# Designing a nanobody against a BolA family regulator

The target is a BolA family transcriptional regulator from Pseudomonadota.

Target sequence: MLHPEQVKSLIENVIPCEFVAVEGDGHHFFAQIVSAEFEGKNRLTRHRLIKDGLAAQLVSNELHALSISVAATPAEWAAKQSA

Starting nanobody, numbered sequentially along its chain: EVQLVESGGGLVQPGGSLRLSCAASGRSISDLAMAWYRQAPGKGRELVAGILDEGDIKYADSVKGRFTISRDNAKNTLYLQMNSLRPEDTAVYYCAATDPGLLYEYLRFALAYQYWGQGTLVTVSS

The predicted pose of the binder on its target:
């Protein structure tokens, strides 16, 4: 069973991240991810980048459900906090 | 994209009532899971009440029987009716929303919510 801190570390191994936060109950996890690597990518592509990168690191279906509520560039993230 | 704007906060005496509003724009709230969170000075944000797009409602134990979450889809507005207010209810109250598919047991996870308002201050004091 994965813990939120393990999922956070796995995400940080996929791409360089300015910010990653994770919560969850061991079965379903919720993440907010900020990375400059999202520049020029739409939401679907950003989510796929993260989920494919996580799948490459996991041997089994240990991570069955991950919801990415924020996948933003640093500029997008800063704009949302100011609004 | 969804924007959320809270209003209705203010100063109220213990035992008093307030009604908070969260006006949403950009999308219909009928398609969103929504919640009220609050943050007291020096503390983390905590769930006050949440409502699924299907209508299921969850309250924090500390507010059960005193607070009522509701929404008006025609006005695209989420409400929090707060009765029997206590000094410990003093906090900044935030409106939050996320896409459908959030399950009832996950309403309590703040990181599940994609959209957040800027907050409205509620002060309960003599």
């Amino acid at each position: 069973m994965l813990h939120p801190e393990q999922v956070k570390s796995l995400i940080e191994n996929v791409i360089p991240c300015e910010f990653v936060a994770v919560e969850g109950d061991g079965h379903h996890f919720f993440a907010q991810i900020v990375s400059a690597e999202f520049e020029g990518k739409n939401r679907l592509t950003r989510h796929r980048l993260i989920k494919d990168g996580l799948a490459a690191q996991l041997v089994s279906n240990e991570l069955h459900a991950l919801s990415i509520s924020v996948a933003a560039t640093p500029a997008e993230w800063a704009a949302k906090q100011s609004a | 994209e969804v924007q959320l704007v809270e209003s209705g906060g203010g100063l109220v005496q213990p035992g008093g009532s307030l009604r908070l509003s969260c006006a949403a724009s950009g999308r219909s709230i009928s398609d969103l899971a929504m919640a009220w969170y609050r943050q007291a000075p020096g503390k983390g944000r905590e769930l006050v009440a949440g409502i699924l797009d299907e209508g299921d409602i969850k309250y924090a134990d500390s507010v059960k029987g005193r607070f009522t979450i509701s929404r008006d889809n025609a006005k695209n507005t989420l409400y929090l009716q707060m009765n029997s207010l206590r000094p410990e209810d003093t906090a900044v109250y935030y409106c939050a929303a996320t896409d459908p598919g959030l399950l009832y047991e996950y309403l309590r996870f703040a990181l599940a919510y994609q959209y957040w308002g800027q907050g409205t201050l509620v002060t309960v004091s003599s």

Every structure and binding outcome here is computed, and none comes from an experiment.

## CDR3 along the target's strands and loops

Problem: Trial 1 makes F109->L + L111->D in the binder's CDR3 loop. F109 rests on target E23, G24, D25 and F30. L111 covers target A21, V22, E23, F30 and Q32, with backbone hydrogen bonds to E23 and S69. How does the pair fare?

Solution: It is predicted to diminish binding, so the start remains the best design so far. The variant has no reliable pose from which to read contacts. A charge beside the target's acidic E23 may be costly, as may the lost ring, but the two cannot be separated here.

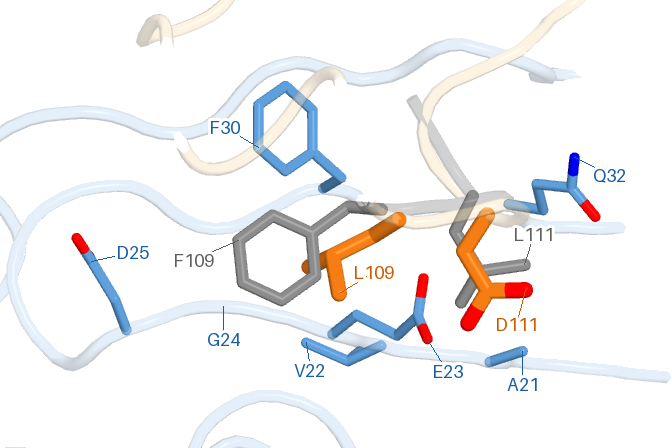
F109->L + L111->D overlaid on the earlier pose, with old side chains gray, new ones orange and target residues, including E23, D25 and F30, blue. In every panel, a dashed line is a polar contact in that particular model; only those that persist from model to model count as bonds in the text.

Problem: Trial 2 is Y106->F. The binder's tyrosine hydrogen-bonds to target D25 and lies against D25, H28 and F30. What does removing its hydroxyl do?

Solution: The modelled interaction gets weaker, and tyrosine stays. The new contacts are uncertain, but phenylalanine cannot make the hydrogen bond to target D25, which probably explains the loss.

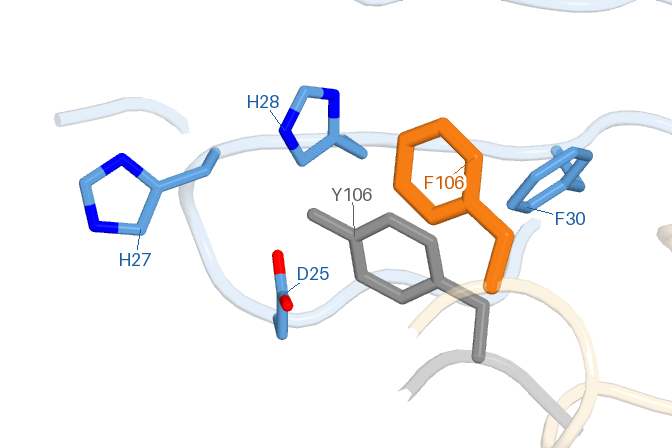
Y106->F beside target D25, H27, H28 and F30.

## The margins of the interface

Problem: Trial 3 makes P100->M in CDR3, where the proline has no consistent contact with the target. Does the substitution matter?

Solution: Predicted affinity is higher, and M100 is carried forward. The methionine reaches target F30, S67 and S69, so its long, flexible side chain likely extends the buried surface.

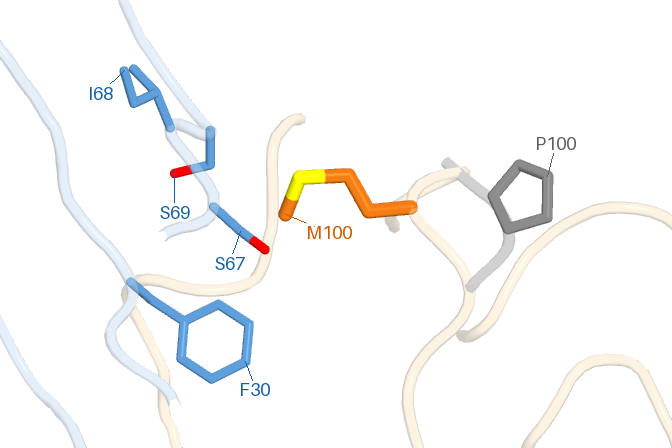
P100->M with target F30, S67, I68 and S69.

Problem: Trial 4 adds L52->T in CDR2. This leucine makes no lasting contact with the target. What follows from a smaller, more polar residue?

Solution: The substitution is predicted to boost binding and joins M100 in the best design so far. T52 has no steady partner on the target either, so contacts do not explain the gain.

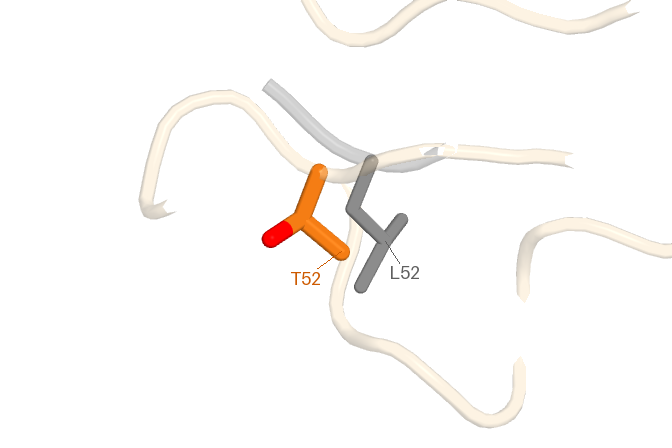
L52->T, with no target residue near enough to be drawn.

## The surface around target F30

Problem: Trial 5 combines Y104->V + L111->V. Binder Y104 has no regular target contact, while L111 spans the target's strands from A21 to E23 and at F30 and Q32. How do two valines compare?

Solution: The modelled interaction gets stronger, and both are kept. V104 still lacks a steady contact. V111 retains the leucine's partners, adds target A31 and gains a backbone hydrogen bond to Q32. Valine favors an extended backbone, which may suit pairing with these strands, although neither substitution is tested alone.

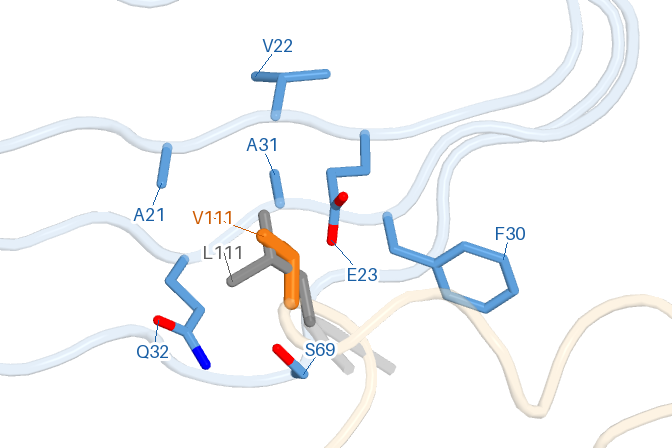
L111->V among target A21, V22, E23, F30, A31, Q32 and S69.

Problem: Trial 6 makes L102->V + V111->R. Binder L102 touches target F30, and V111 sits across the strands next to it. What is the effect?

Solution: Predicted affinity is much lower, and the trial 5 design stands. No dependable pose emerges. Arginine may be too long and charged for the valine's site, and a shorter residue at 102 may fall short of target F30.

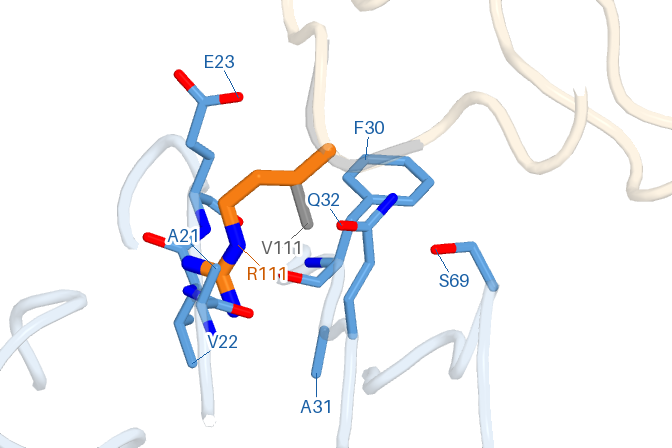
V111->R overlaid on the earlier pose, near target A21, E23, F30 and Q32.

Problem: Trial 7 pairs Y106->F + V111->G. Binder Y106 hydrogen-bonds to target D25 and leans on H28 and F30, while V111 covers the target's strands. Which way does the prediction move?

Solution: The pair is predicted to diminish binding sharply and is dropped, with its contacts unresolved. Losing the hydroxyl is already unfavorable in trial 2, and glycine probably adds to the cost by removing packing and loosening the backbone.

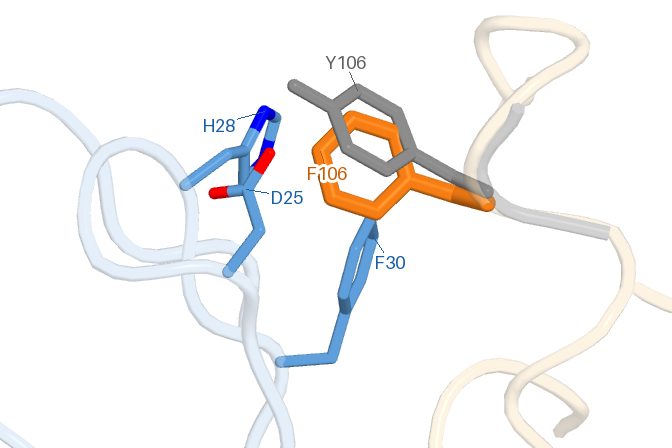
Y106->F on the earlier pose, with target D25, H28 and F30.

## The flanks of CDR3

Problem: Trial 8 introduces D99->Y + A112->Q. Binder D99 only grazes R43 in a target helix, and A112 lies against target F30. What do larger side chains do here?

Solution: The modelled interaction gets far weaker, so neither is retained. The variant cannot be placed with confidence. Glutamine might crowd target F30, or replacing the aspartate might disturb the loop or remove an attraction to target R43.

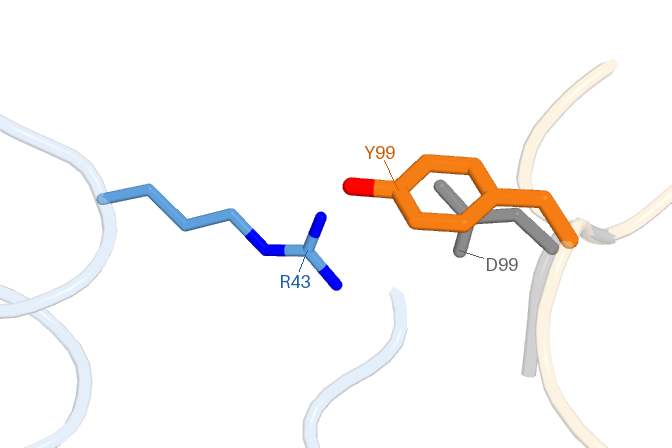
D99->Y on the earlier pose, beside target R43.

Problem: Trial 9 is F109->R alone. The binder's ring lies over target E23, G24, D25 and F30. How does a positive charge fare near two acidic residues?

Solution: Predicted affinity is far lower, and F109 stays. With no trustworthy pose, the reason is an inference: this patch seems to reward a flat, nonpolar ring more than a complementary charge.

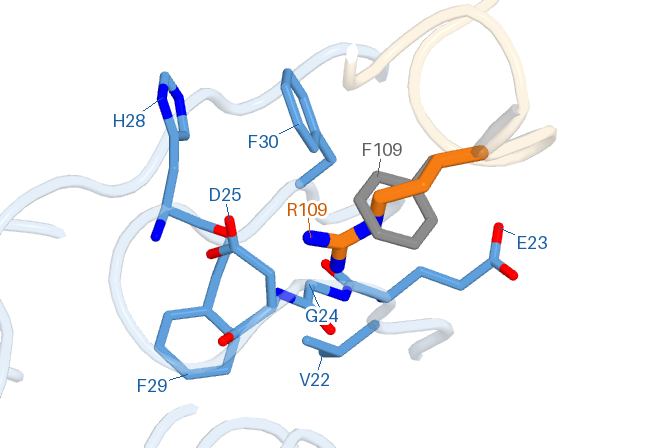
F109->R on the earlier pose, with target E23, G24, D25 and F30 among its neighbors.

Problem: Trial 10 makes A112->Y. The binder's methyl group touches target F30. What happens when an aromatic ring takes its place?

Solution: Tyrosine is predicted to diminish binding greatly and is not adopted. Its contacts are unknown, but the space beside target F30 may fit only a small residue, which would also agree with trial 8.

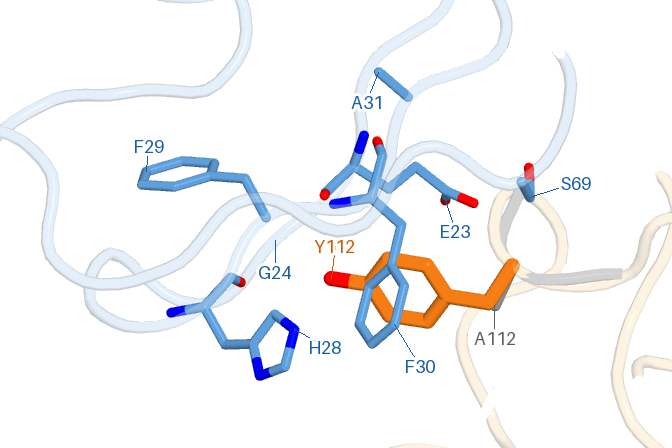
A112->Y on the earlier pose, near target E23, H28, F30 and S69.

Problem: Trial 11 tests V111->A. The binder's valine contacts target A21 to E23 and F30 to Q32. What comes of trimming it?

Solution: The modelled interaction becomes much weaker, and valine remains. The pose is uncertain. Alanine can still form backbone hydrogen bonds, so lost packing or a lower preference for strand geometry is the likelier cause.

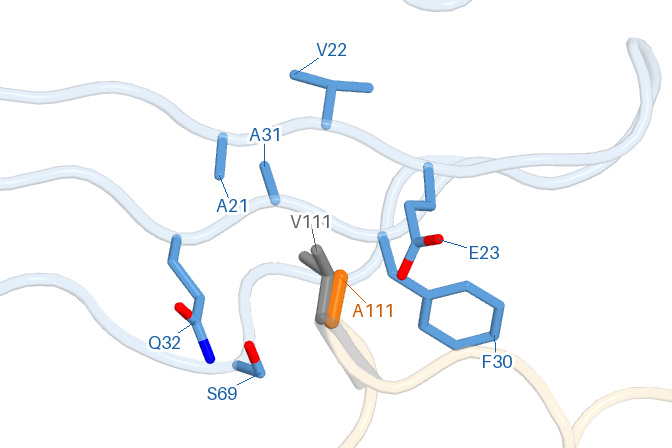
V111->A on the earlier pose, against target A21 to E23 and F30 to Q32.

## Target E23 to D25 and the neighboring strand

Problem: Trial 12 makes F109->H, where the binder's phenyl ring covers target E23 to D25 and F30. How does a different ring compare?

Solution: Predicted affinity is much lower, leaving the best design so far unchanged. No clear pose shows the new contacts. Histidine is smaller and more polar, which suggests that flatness alone is not enough.

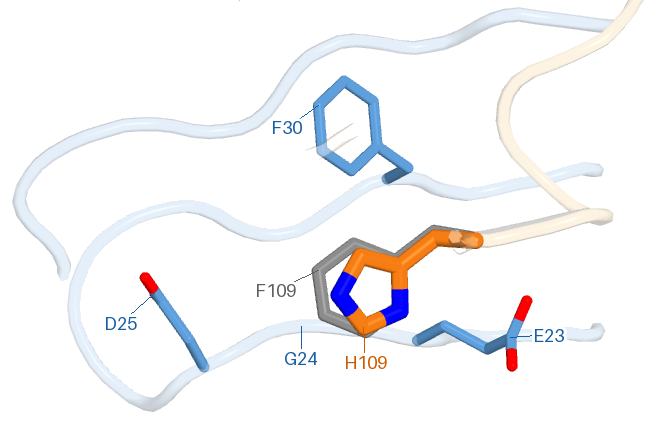
F109->H on the earlier pose, with target E23, G24, D25 and F30.

Problem: Trial 13 is V111->Q. The valine's target neighbors include polar E23 and Q32 as well as nonpolar A21 and F30. What does an amide do among them?

Solution: It is predicted to diminish binding severely and is set aside. Its placement is unresolved, but together with the aspartate and arginine variants, it suggests that long or polar side chains suit this site poorly.

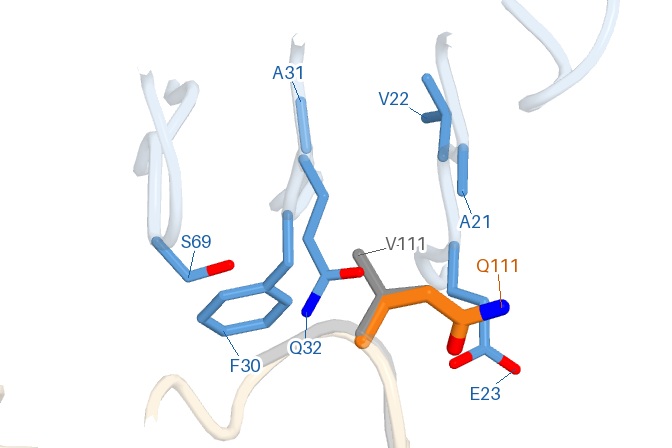
V111->Q on the earlier pose, near target A21, E23, F30 and Q32.

Problem: Trial 14 combines F109->N + Q114->I. Binder F109 sits on target E23 to D25 and F30, and Q114 touches target S69. What is the result?

Solution: The modelled interaction gets far weaker, and both are discarded. There is no reliable pose to inspect. Loss of the phenyl ring could suffice, given trials 9 and 12, so the effect of I114 remains unknown.

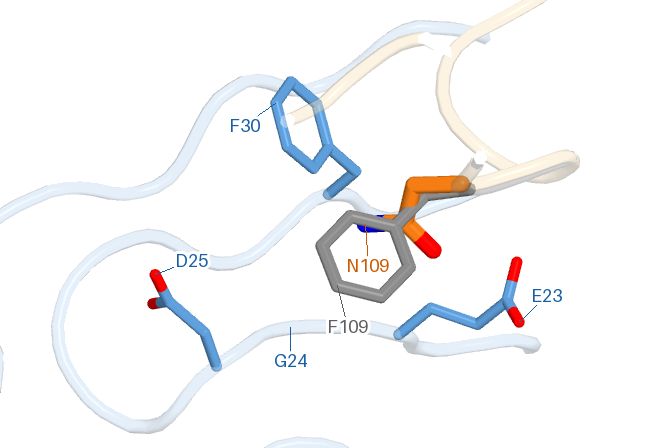
F109->N on the earlier pose, beside target E23, G24, D25 and F30.

Problem: Trial 15 makes F109->Y + V111->G. These binder residues share target E23 and F30, with F109 also reaching D25 and V111 reaching Q32. How does this combination do?

Solution: Predicted affinity is far lower, and neither substitution is kept. The contacts cannot be assigned. Since alanine at 111 already fares poorly, glycine could account for the drop, leaving open whether tyrosine is tolerated at 109.

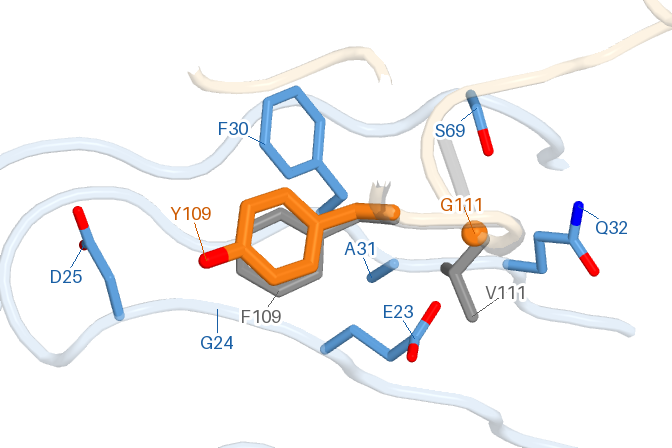
F109->Y + V111->G on the earlier pose, near target E23, D25, F30 and Q32.

Problem: Trial 16 applies Y106->F alone to the design carrying T52, M100, V104 and V111. The tyrosine still hydrogen-bonds to target D25 and touches H28 and F30. What happens in this setting?

Solution: The modelled interaction gets much weaker, and Y106 is retained. The pose is again uncertain, but the same direction of change in two backgrounds points to the hydrogen bond with target D25.

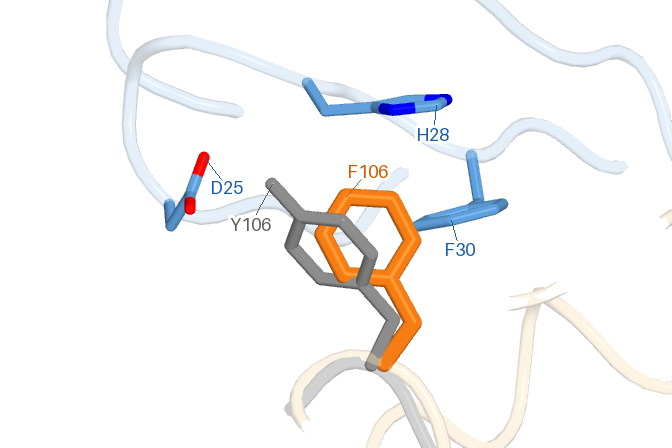
Y106->F on the earlier pose, beside target D25, H28 and F30.

## The whole interface

The best design overall comes from trial 5 and carries L52->T + P100->M + Y104->V + L111->V. Its predicted affinity is far higher than that of the start, and its interface is modelled with moderate confidence.

Final sequence: EVQLVESGGGLVQPGGSLRLSCAASGRSISDLAMAWYRQAPGKGRELVAGITDEGDIKYADSVKGRFTISRDNAKNTLYLQMNSLRPEDTAVYYCAATDMGLLVEYLRFAVAYQYWGQGTLVTVSS

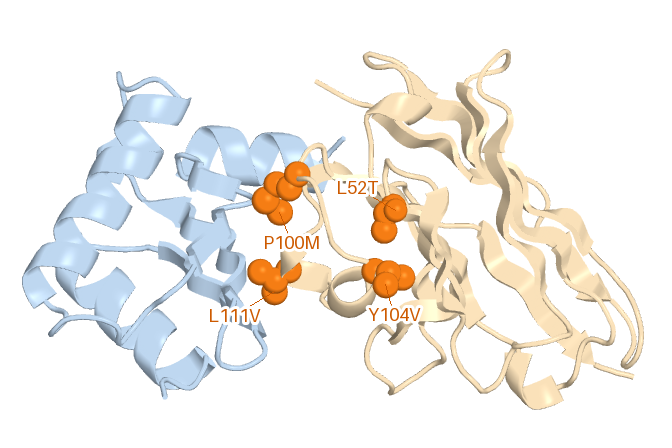
The final complex, with the target pale blue, the binder pale orange and side chains that differ from the start as orange spheres.

The predictions favor a CDR3 that lies along the target's strands and surrounds target F30 with binder residues 100, 102, 106, 109, 111 and 112. Backbone hydrogen bonds link binder A110, V111 and Y113 to the target at E23, Q32 and S69.

On the binder, they favor methionine over proline at 100, a tyrosine at 106 whose hydroxyl reaches target D25, a nonpolar phenyl ring at 109, a compact, branched hydrophobic residue at 111 and a small one at 112. Threonine at 52 helps for reasons the contacts do not show, while L102, V104 and Q114 are never assessed separately.

The substitutions to avoid, by these predictions, remove the hydroxyl at 106, put charged or strongly polar side chains at 109 or 111, shrink 111 below valine, or add bulk at 112.